# A nanobody against a GIY-YIG domain-containing protein

The target is a GIY-YIG domain-containing protein from Petrotogaceae.

Target sequence: MNTGSYILLIKVKDDFEIDIRHRKVLIKEGLYAYIGSAMKNLHQRVGRHLTFKEKQNKQHWHIDKILEKEESQIIFVSMVPSLNRLEERISKKFSLSFDYIENFGSTDLRVKSNFYIIDDIDAFFQIIKTIVVKAQF

Starting nanobody, numbered sequentially along the chain: QVQLQESGGGLVQAGGSLRLSCAASGSNFRIYQDGWYRQAPGKEREFVAAINSDGVTVYRDSVKGRFTISRDNAKNTVYLQMNSLKPEDTAVYYCAAFILVDDNFRFYWGQGTQVTVSS

The predicted pose of the binder on its target:
């Protein structure tokens, strides 16, 4: 199945700023999770993220502003194959445990962010276990 | 057409060590992420460790400092060195890899290898 949602675990080695919707946002050193969906070509979408710096793709999403930085690196990938977008449900689970970068990703009123600050790696993997163990990535 | 082949499981006494291996074979592929998961009887499969193509590692907290994941790029083989083993480490250990094949990323699982730690 080449449709569904995915989660990127991103290490930020040093602080940097990005511009989102005409405001500057400070991204501090630490771990972050980005949640996304692709309702076609899921594997290719994840591949685009993984090779973003190497292939110097045009920026399209807010996450591209993170991935272009030398300070950032994707260190773990999970996929959740599905016929439906699950990023709202996954984001709700993350929001119960983690703070987030407000208004990141979607401007949809259903979720406040797709980008979460991961200050407890075991809690992150507990969420992964509950939503991704059956998934092929 | 990539296959993962695991080896190195077995029976060991508590405090002992084992080294698991997972070799990838096939043509025209590149590994982006290797990982180890485990499943104990009656429990859900859980993450153990991962290493990406740049050598960055991530560990489950309960194994950090005791287990080391590493990779030999020339052999396309990922290793899990497990030291100071405890009975609670008893499980079937699975390697998993996120692999680029012909411009398509795919996830692959090994068959699993049994690790048994006796007290």
């Amino acid at each position: 199945m080449n449709t569904g949602s995915y989660i990127l675990l991103i290490k930020v080695k040093d602080d940097f700023e990005i511009d989102i919707r005409h405001r500057k946002v400070l991204i501090k050193e630490g771990l972050y999770a980005y949640i996304g969906s692709a309702m076609k070509n899921l594997h290719q979408r994840v591949g685009r993220h993984l090779t973003f710096k190497e292939k110097q793709n045009k920026q399209h999403w807010h996450i591209d502003k993170i991935l272009e930085k030398e300070e950032s690196q994707i260190i773990f990938v999970s996929m959740v194959p599905s016929l439906n977008r699950l990023e709202e449900r996954i984001s709700k689970k993350f929001s119960l445990s983690f703070d987030y970068i407000e208004n990141f990703g979607s401007t949809d009123l259903r979720v406040k962010s797709n980008f979460y600050i991961i200050d407890d790696i075991d809690a992150f993997f507990q969420i992964i276990k509950t939503i991704v163990v059956k998934a092929q990535f | 057409q990539v296959q993962l082949q695991e080896s190195g499981g077995g029976l060991v006494q508590a405090g002992g060590s084992l080294r698991l291996s997972c070799a990838a074979s096939g043509s025209n592929f590149r590994i982006y992420q290797d990982g180890w998961y485990r499943q104990a009887p009656g429990k859900e499969r859980e993450f153990v460790a991962a290493i990406n193509s740049d050598g960055v590692t991530v560990y489950r907290d309960s194994v950090k400092g005791r287990f080391t994941i590493s990779r030999d790029n020339a052999k396309n083989t990922v290793y899990l060195q497990m030291n100071s083993l405890k009975p609670e480490d008893t499980a079937v250990y699975y390697c998993a890899a996120f692999i680029l094949v012909d411009d398509n990323f795919r996830f692959y699982w090994g068959q699993g290898t049994q690790v048994t730690v006796s007290s």

Every structure and binding outcome here comes from prediction, and none is measured.

## CDR3 near target V77 and M79

The starting nanobody serves as the first reference. The edit F98→V shrinks a CDR3 residue whose ring rests against target M79. Predicted engagement of the target is about unchanged, and the reference stays. V98 only grazes target V77, which suggests that the ring contributes little more than a small side chain does.

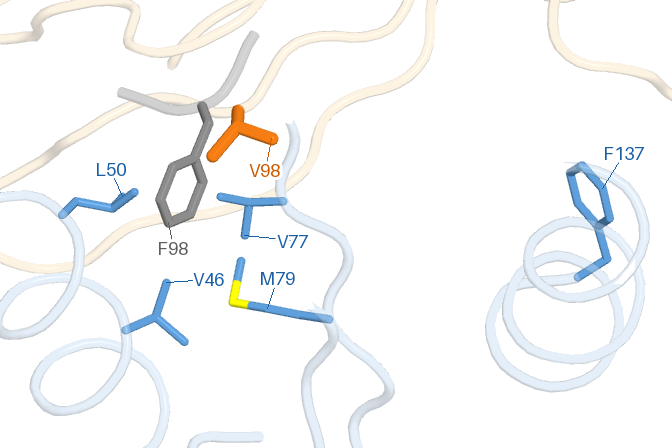
F98→V, with the old side chain in gray, the new one in orange and target residues, including V77 and M79, in blue. Throughout, dashed lines are the polar contacts of just the one model drawn; some don't hold up in repeat predictions, and the text doesn't count them.

The next design tries N104→Q, lengthening a CDR3 side chain that has no consistent partner on the target. Binding holds roughly steady, per model, and the edit is not kept. Q104 cannot be placed reliably, so its contacts offer no explanation.

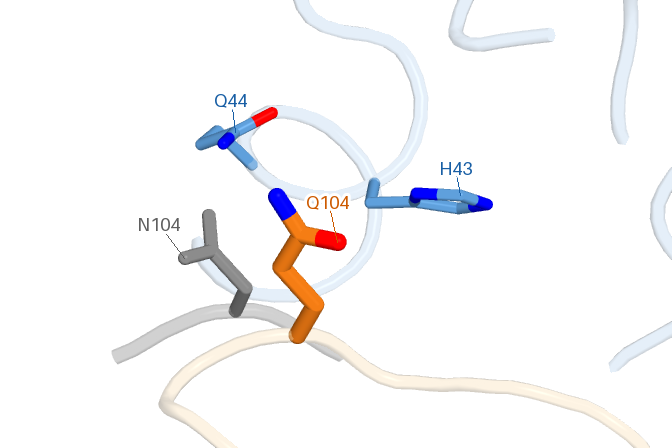
N104→Q beside target H43 and Q44.

F98→L and I99→V come together, replacing the ring on target M79 and a neighbor that makes no lasting target contact. Predicted binding gets much better, and this design becomes the reference. L98 settles against target V77, while V99 still has no regular partner. Leucine may fit this nonpolar patch better than phenylalanine or valine, but an indirect effect of V99 is possible, so the gain belongs to the pair.

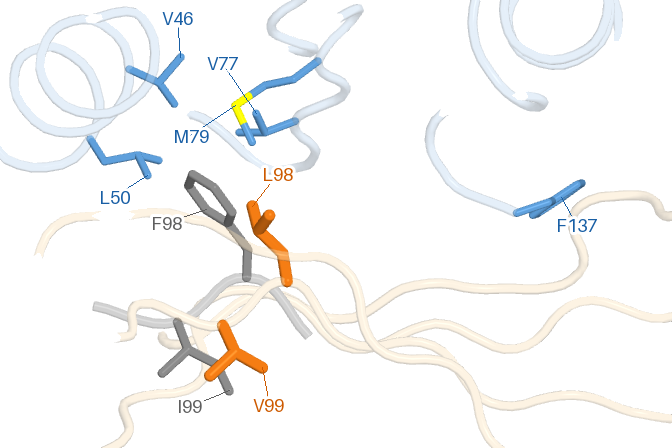
F98→L and I99→V, with target L50, V77 and M79.

## The target strand from Q73 to V77 and the helix at Q44

D54→N and D103→G remove two acidic side chains. In the reference, D54 of CDR2 hydrogen-bonds to target Q73, and D103 of CDR3 bonds through its backbone to target Q44. With both edits in the binder, predicted affinity falls, and neither is kept. N54 merely brushes Q73, G103 has no stable contact, and binder Y32 leaves target L50. Either lost hydrogen bond could account for the decline.

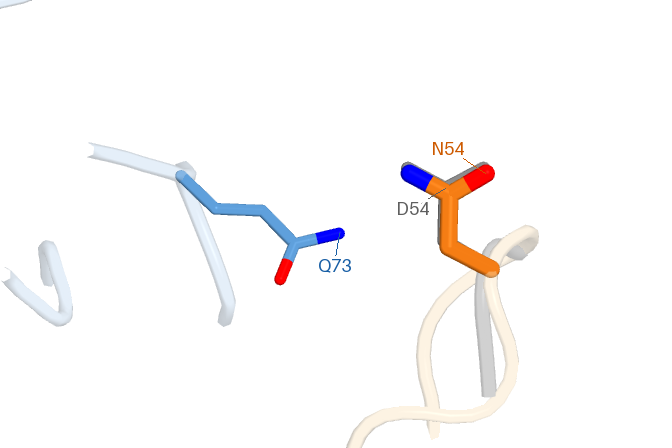
D54→N beside target Q73.

The binder is altered by N52→R, at a CDR2 residue that hydrogen-bonds to the backbone of target I74 and lies against I75. Its modelled grip is greatly loosened, so N52 stays. Arginine retains both contacts, but the bond from binder D54 to target Q73 disappears, and binder N104 switches its bond from target H43 to Q44. The long, charged side chain may fit only by shifting the rest of the interface.

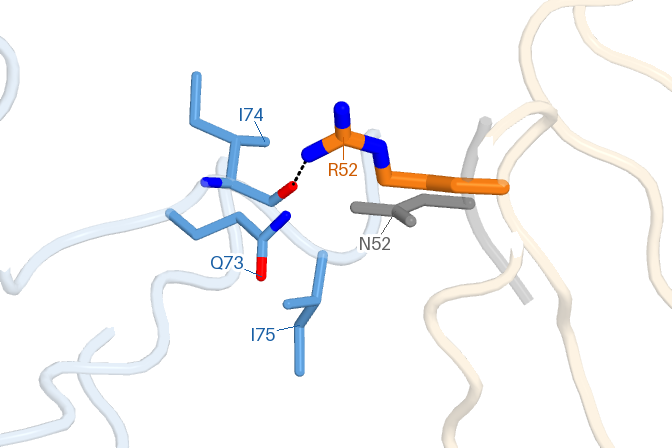
N52→R with target Q73, I74 and I75.

Q33→W and N104→Y exchange two amides for aromatic rings. Q33 of CDR1 touches target F76 and hydrogen-bonds to the backbone of V77, while N104 in the current reference both touches and bonds to target H43. Under these edits, the computed interface becomes much weaker, and both are dropped. Neither new residue takes a well-defined position. Crowding is plausible, although this design cannot say at which site.

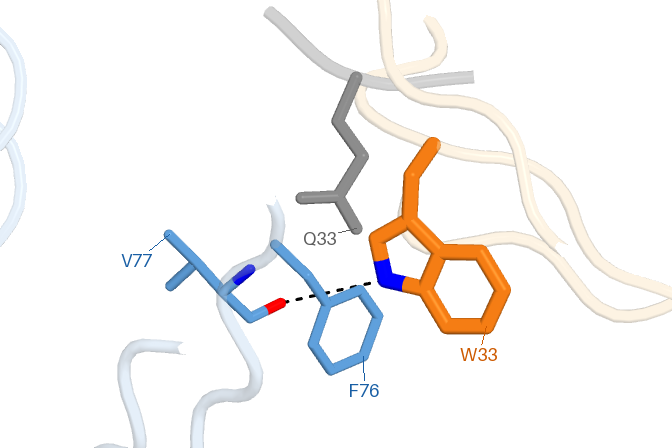
Q33→W with target F76 and V77.

D103→S changes only the residue whose backbone bonds to target Q44. Predicted engagement by this variant wanes, and D103 is retained. Serine, like glycine before it, makes no persistent target contact. Both still have a backbone to offer, so the aspartate side chain probably helps hold the loop where the bond can form.

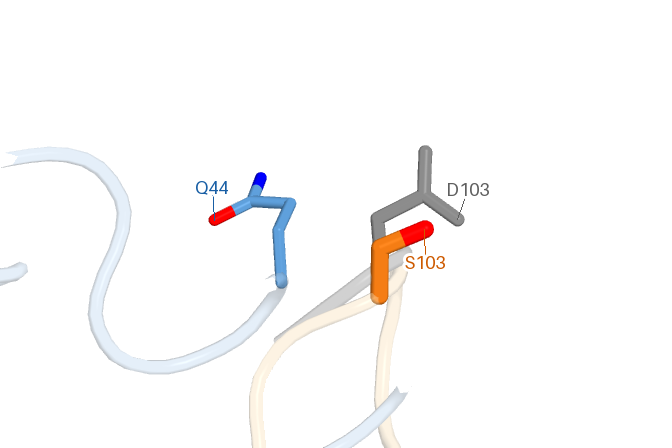
D103→S beside target Q44.

## Side-chain shape along the strand

Another design tries L98→I, replacing the leucine on target V77 with its isomer. Binding drops sharply, per model, and L98 stays. I98 still contacts V77, but binder E44 loses its salt bridge to target K129, and binder N52 comes away from target I75. Isoleucine, like valine, branches next to the backbone, and that shape may seat the nanobody differently even though the side chain is about as hydrophobic as leucine.

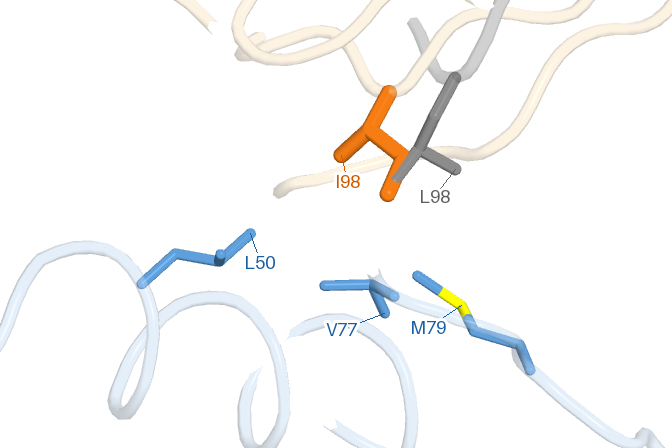
L98→I among target L50, V77 and M79.

N52→T returns to the asparagine that bonds to the backbone of target I74 and leans on I75. Predicted binding gets much worse, and the edit is discarded. Threonine preserves the I75 contact but loses the hydrogen bond, probably for lack of reach. Taken with the arginine variant, this suggests a site that needs both the bond and a compact side chain to make it.

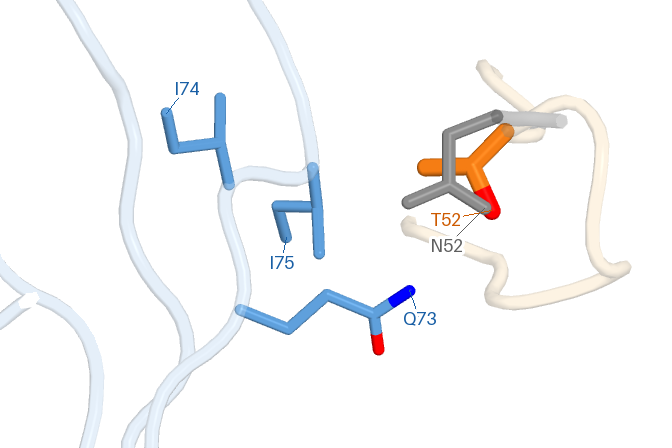
N52→T with target Q73, I74 and I75.

Q33→W now appears alone, replacing the glutamine that meets target F76 and the backbone of V77. With tryptophan in the binder, predicted affinity falls steeply, and the reference stands. The position of W33 is again uncertain. This edit is enough to do harm without N104→Y, perhaps because the double ring is too bulky to lie against the strand.

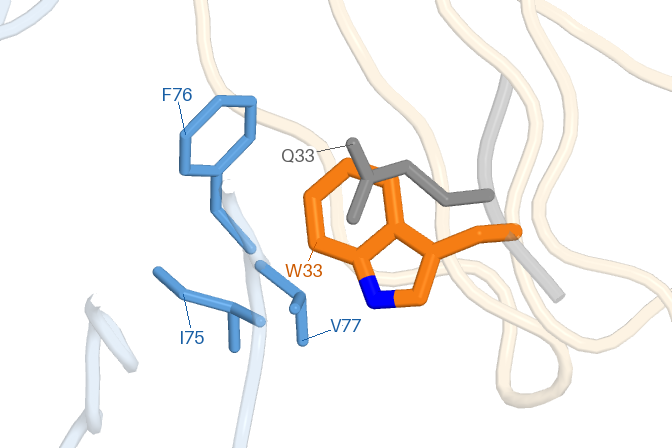
Q33→W with target I75, F76 and V77.

The binder is next altered by V56→S, where a CDR2 valine nestles against target Q73 and I75. Its predicted grip is loosened severely, so valine remains. The model gives S56 no dependable placement. A small polar side chain probably cannot replace the nonpolar cover that valine's two methyl groups give the strand.

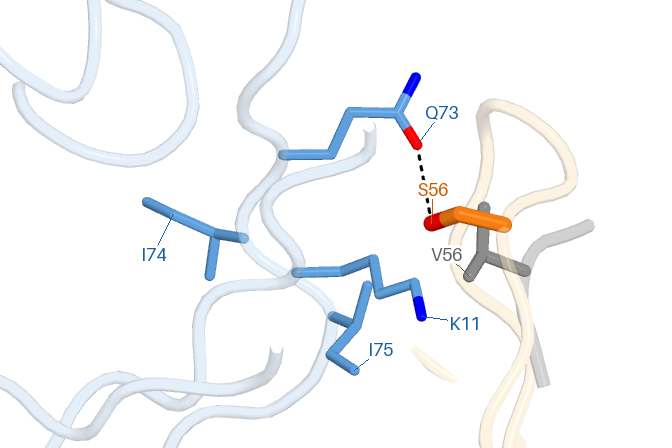
V56→S near target K11, Q73 and I75.

## Aromatic residues around target M79 and L50

F107→Y adds a hydroxyl to a CDR3 ring that only skims target V77 and Q136. Under this edit, the modelled interface becomes stronger, and the design is the new reference. Y107 hydrogen-bonds to the backbone of target V77 and M79 and presses against M79 and Q136. The hydroxyl likely anchors a loosely held ring to the strand, outweighing the loss of the bond between binder N104 and target H43.

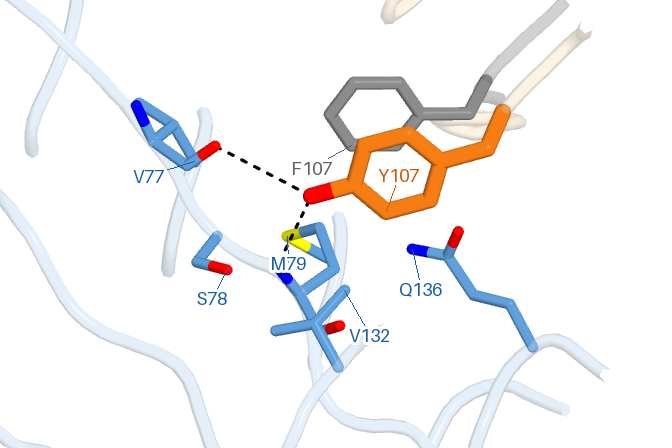
F107→Y with target V77, M79 and Q136.

F105→L changes a CDR3 residue that lies against target H43, V46, L50 and M79 and bonds through its backbone to H43. Predicted engagement wanes markedly, and F105 is kept. Leucine reaches target V46, G47, L50 and M79 but loses H43, and the bond from binder D103 to target Q44 also goes. The broad ring seems necessary to span this surface and hold the loop against the helix.

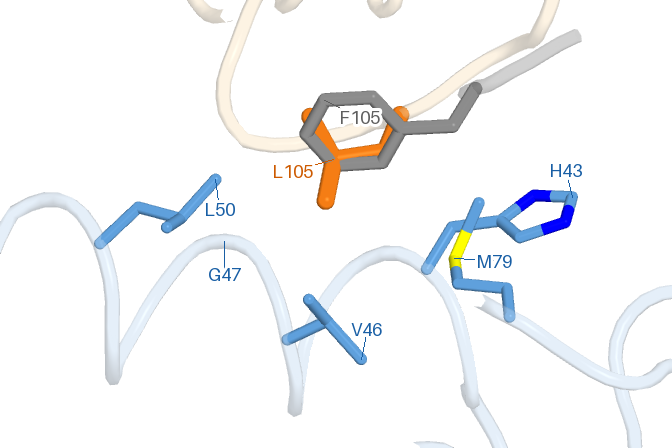
F105→L among target H43, V46, G47, L50 and M79.

The following design tries N104→Q with Y107→I. N104 rests on target H43, while Y107 bonds to the target backbone at V77 and M79 and touches Q136. Binding drops, per model, and neither edit is carried forward. Q104 scarcely reaches H43, and I107 contacts target F137 with no bonds to the strand. Losing the tyrosine is the likelier cause, since N104→Q makes little difference in the starting nanobody, but the two edits are not separated on this reference.

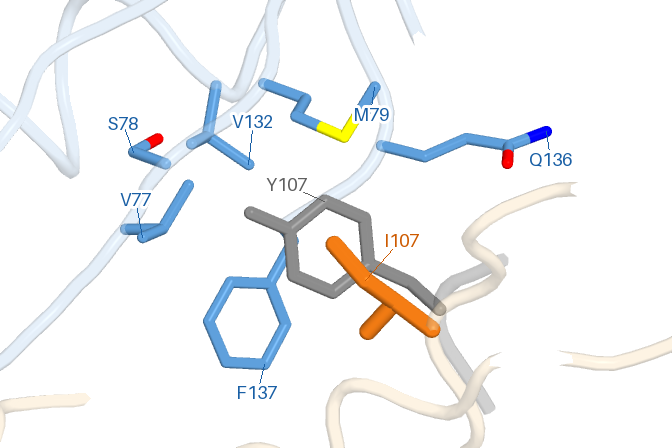
Y107→I with target V77, M79, Q136 and F137.

Y32→L replaces the CDR1 ring that sits on target L50. Here predicted binding gets far worse, and tyrosine stays. L32 makes only glancing contact with L50, and farther away binder N52 loses its packing against target I75. Leucine may be too short to bridge the gap that the ring fills.

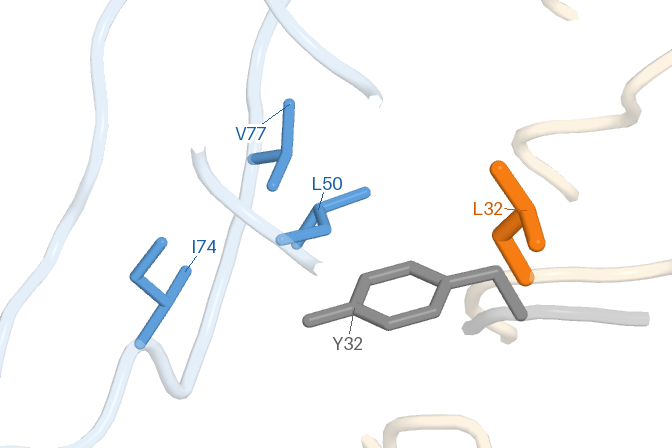
Y32→L near target L50, I74 and V77.

## CDR1 and CDR2 against the strand

Q33→L puts a nonpolar residue of similar size in place of the glutamine that touches target F76 and bonds to the backbone of V77. With this edit in the binder, predicted affinity rises, and the design becomes the reference. L33 gives up the hydrogen bond but lies across target I75, F76 and V77, and binder N52 gains a bond to target Q73. Covering three hydrophobic residues apparently repays the lost bond, without the bulk of tryptophan.

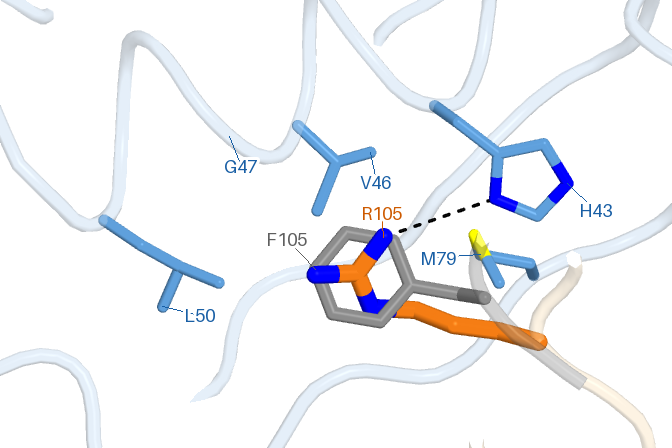
F105→R among target H43, V46, G47, L50 and M79.



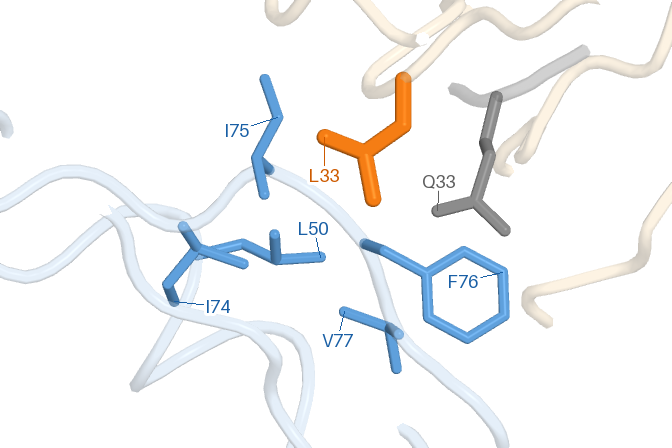
Q33→L with target I75, F76 and V77.

D54→S removes the charge from a residue that by now has only a faint contact with target Q73. Under this edit, the predicted interface becomes neither clearly stronger nor weaker, and the reference stays. S54 touches Q73 just as lightly, and binder Y32 gains a contact with target T51. Position 54 may matter little once binder N52 supplies the bond to Q73.

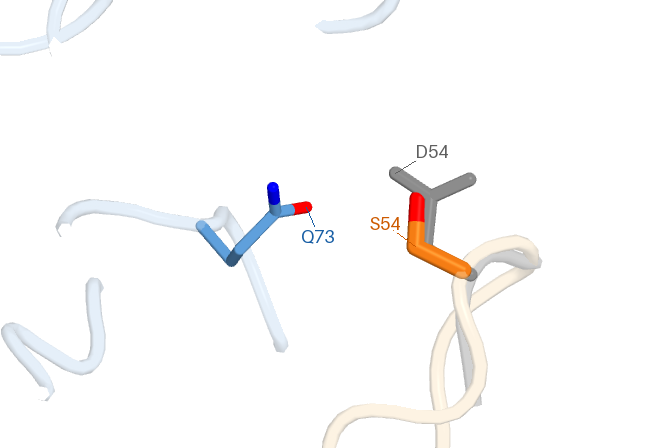
D54→S beside target Q73.

## The whole interface

One further comparison belongs in the series just before Q33→L and uses the reference that still has Q33. F105→R replaces the ring on target H43, V46, L50 and M79. The predicted grip is greatly loosened, and the edit is not kept. R105 has no reliable position, and its charge probably suits this largely nonpolar patch poorly.

The best design carries Q33→L, F98→L, I99→V and F107→Y. It is predicted to bind far better than the start, with a confidently modelled interface.

Final sequence: QVQLQESGGGLVQAGGSLRLSCAASGSNFRIYLDGWYRQAPGKEREFVAAINSDGVTVYRDSVKGRFTISRDNAKNTVYLQMNSLKPEDTAVYYCAALVLVDDNFRYYWGQGTQVTVSS

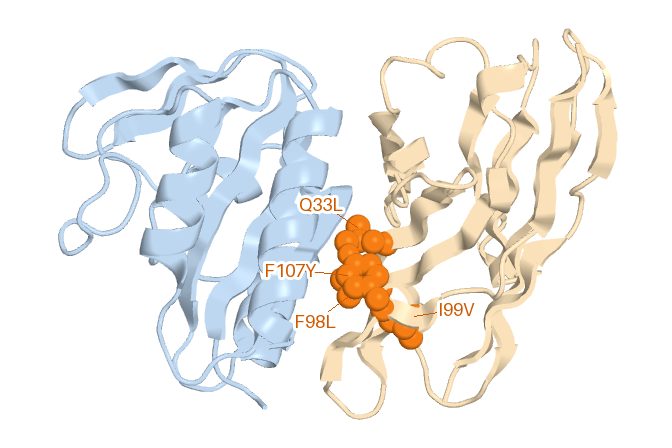
The final complex, with the target in pale blue, the binder in pale orange and the side chains that differ from the start as orange spheres.

Along the target strand from Q73 to M79, the predictions favor medium-sized nonpolar side chains combined with hydrogen bonds to the backbone. Binder L33, V56 and L98, the last introduced together with V99, provide the packing. Binder N52 bonds to the backbone of target I74, and binder Y107 to that of target V77.

Against the target helix from H43 to L50, they favor aromatic rings at binder positions 32 and 105 and aspartate at 103. Around this core, the unedited binder residues F47 and V58 cover target I121, while binder R30, E44 and R60 form salt bridges with target E54, K129 and D122, respectively.

In the binder, the predictions disfavor tryptophan at 33, arginine or threonine at 52, serine at 56 or 103, isoleucine at 98, leucine at 32 or 105, and arginine at 105. Hydrophobic character alone appears insufficient on this target: each side chain also needs the length and branching that fit its site.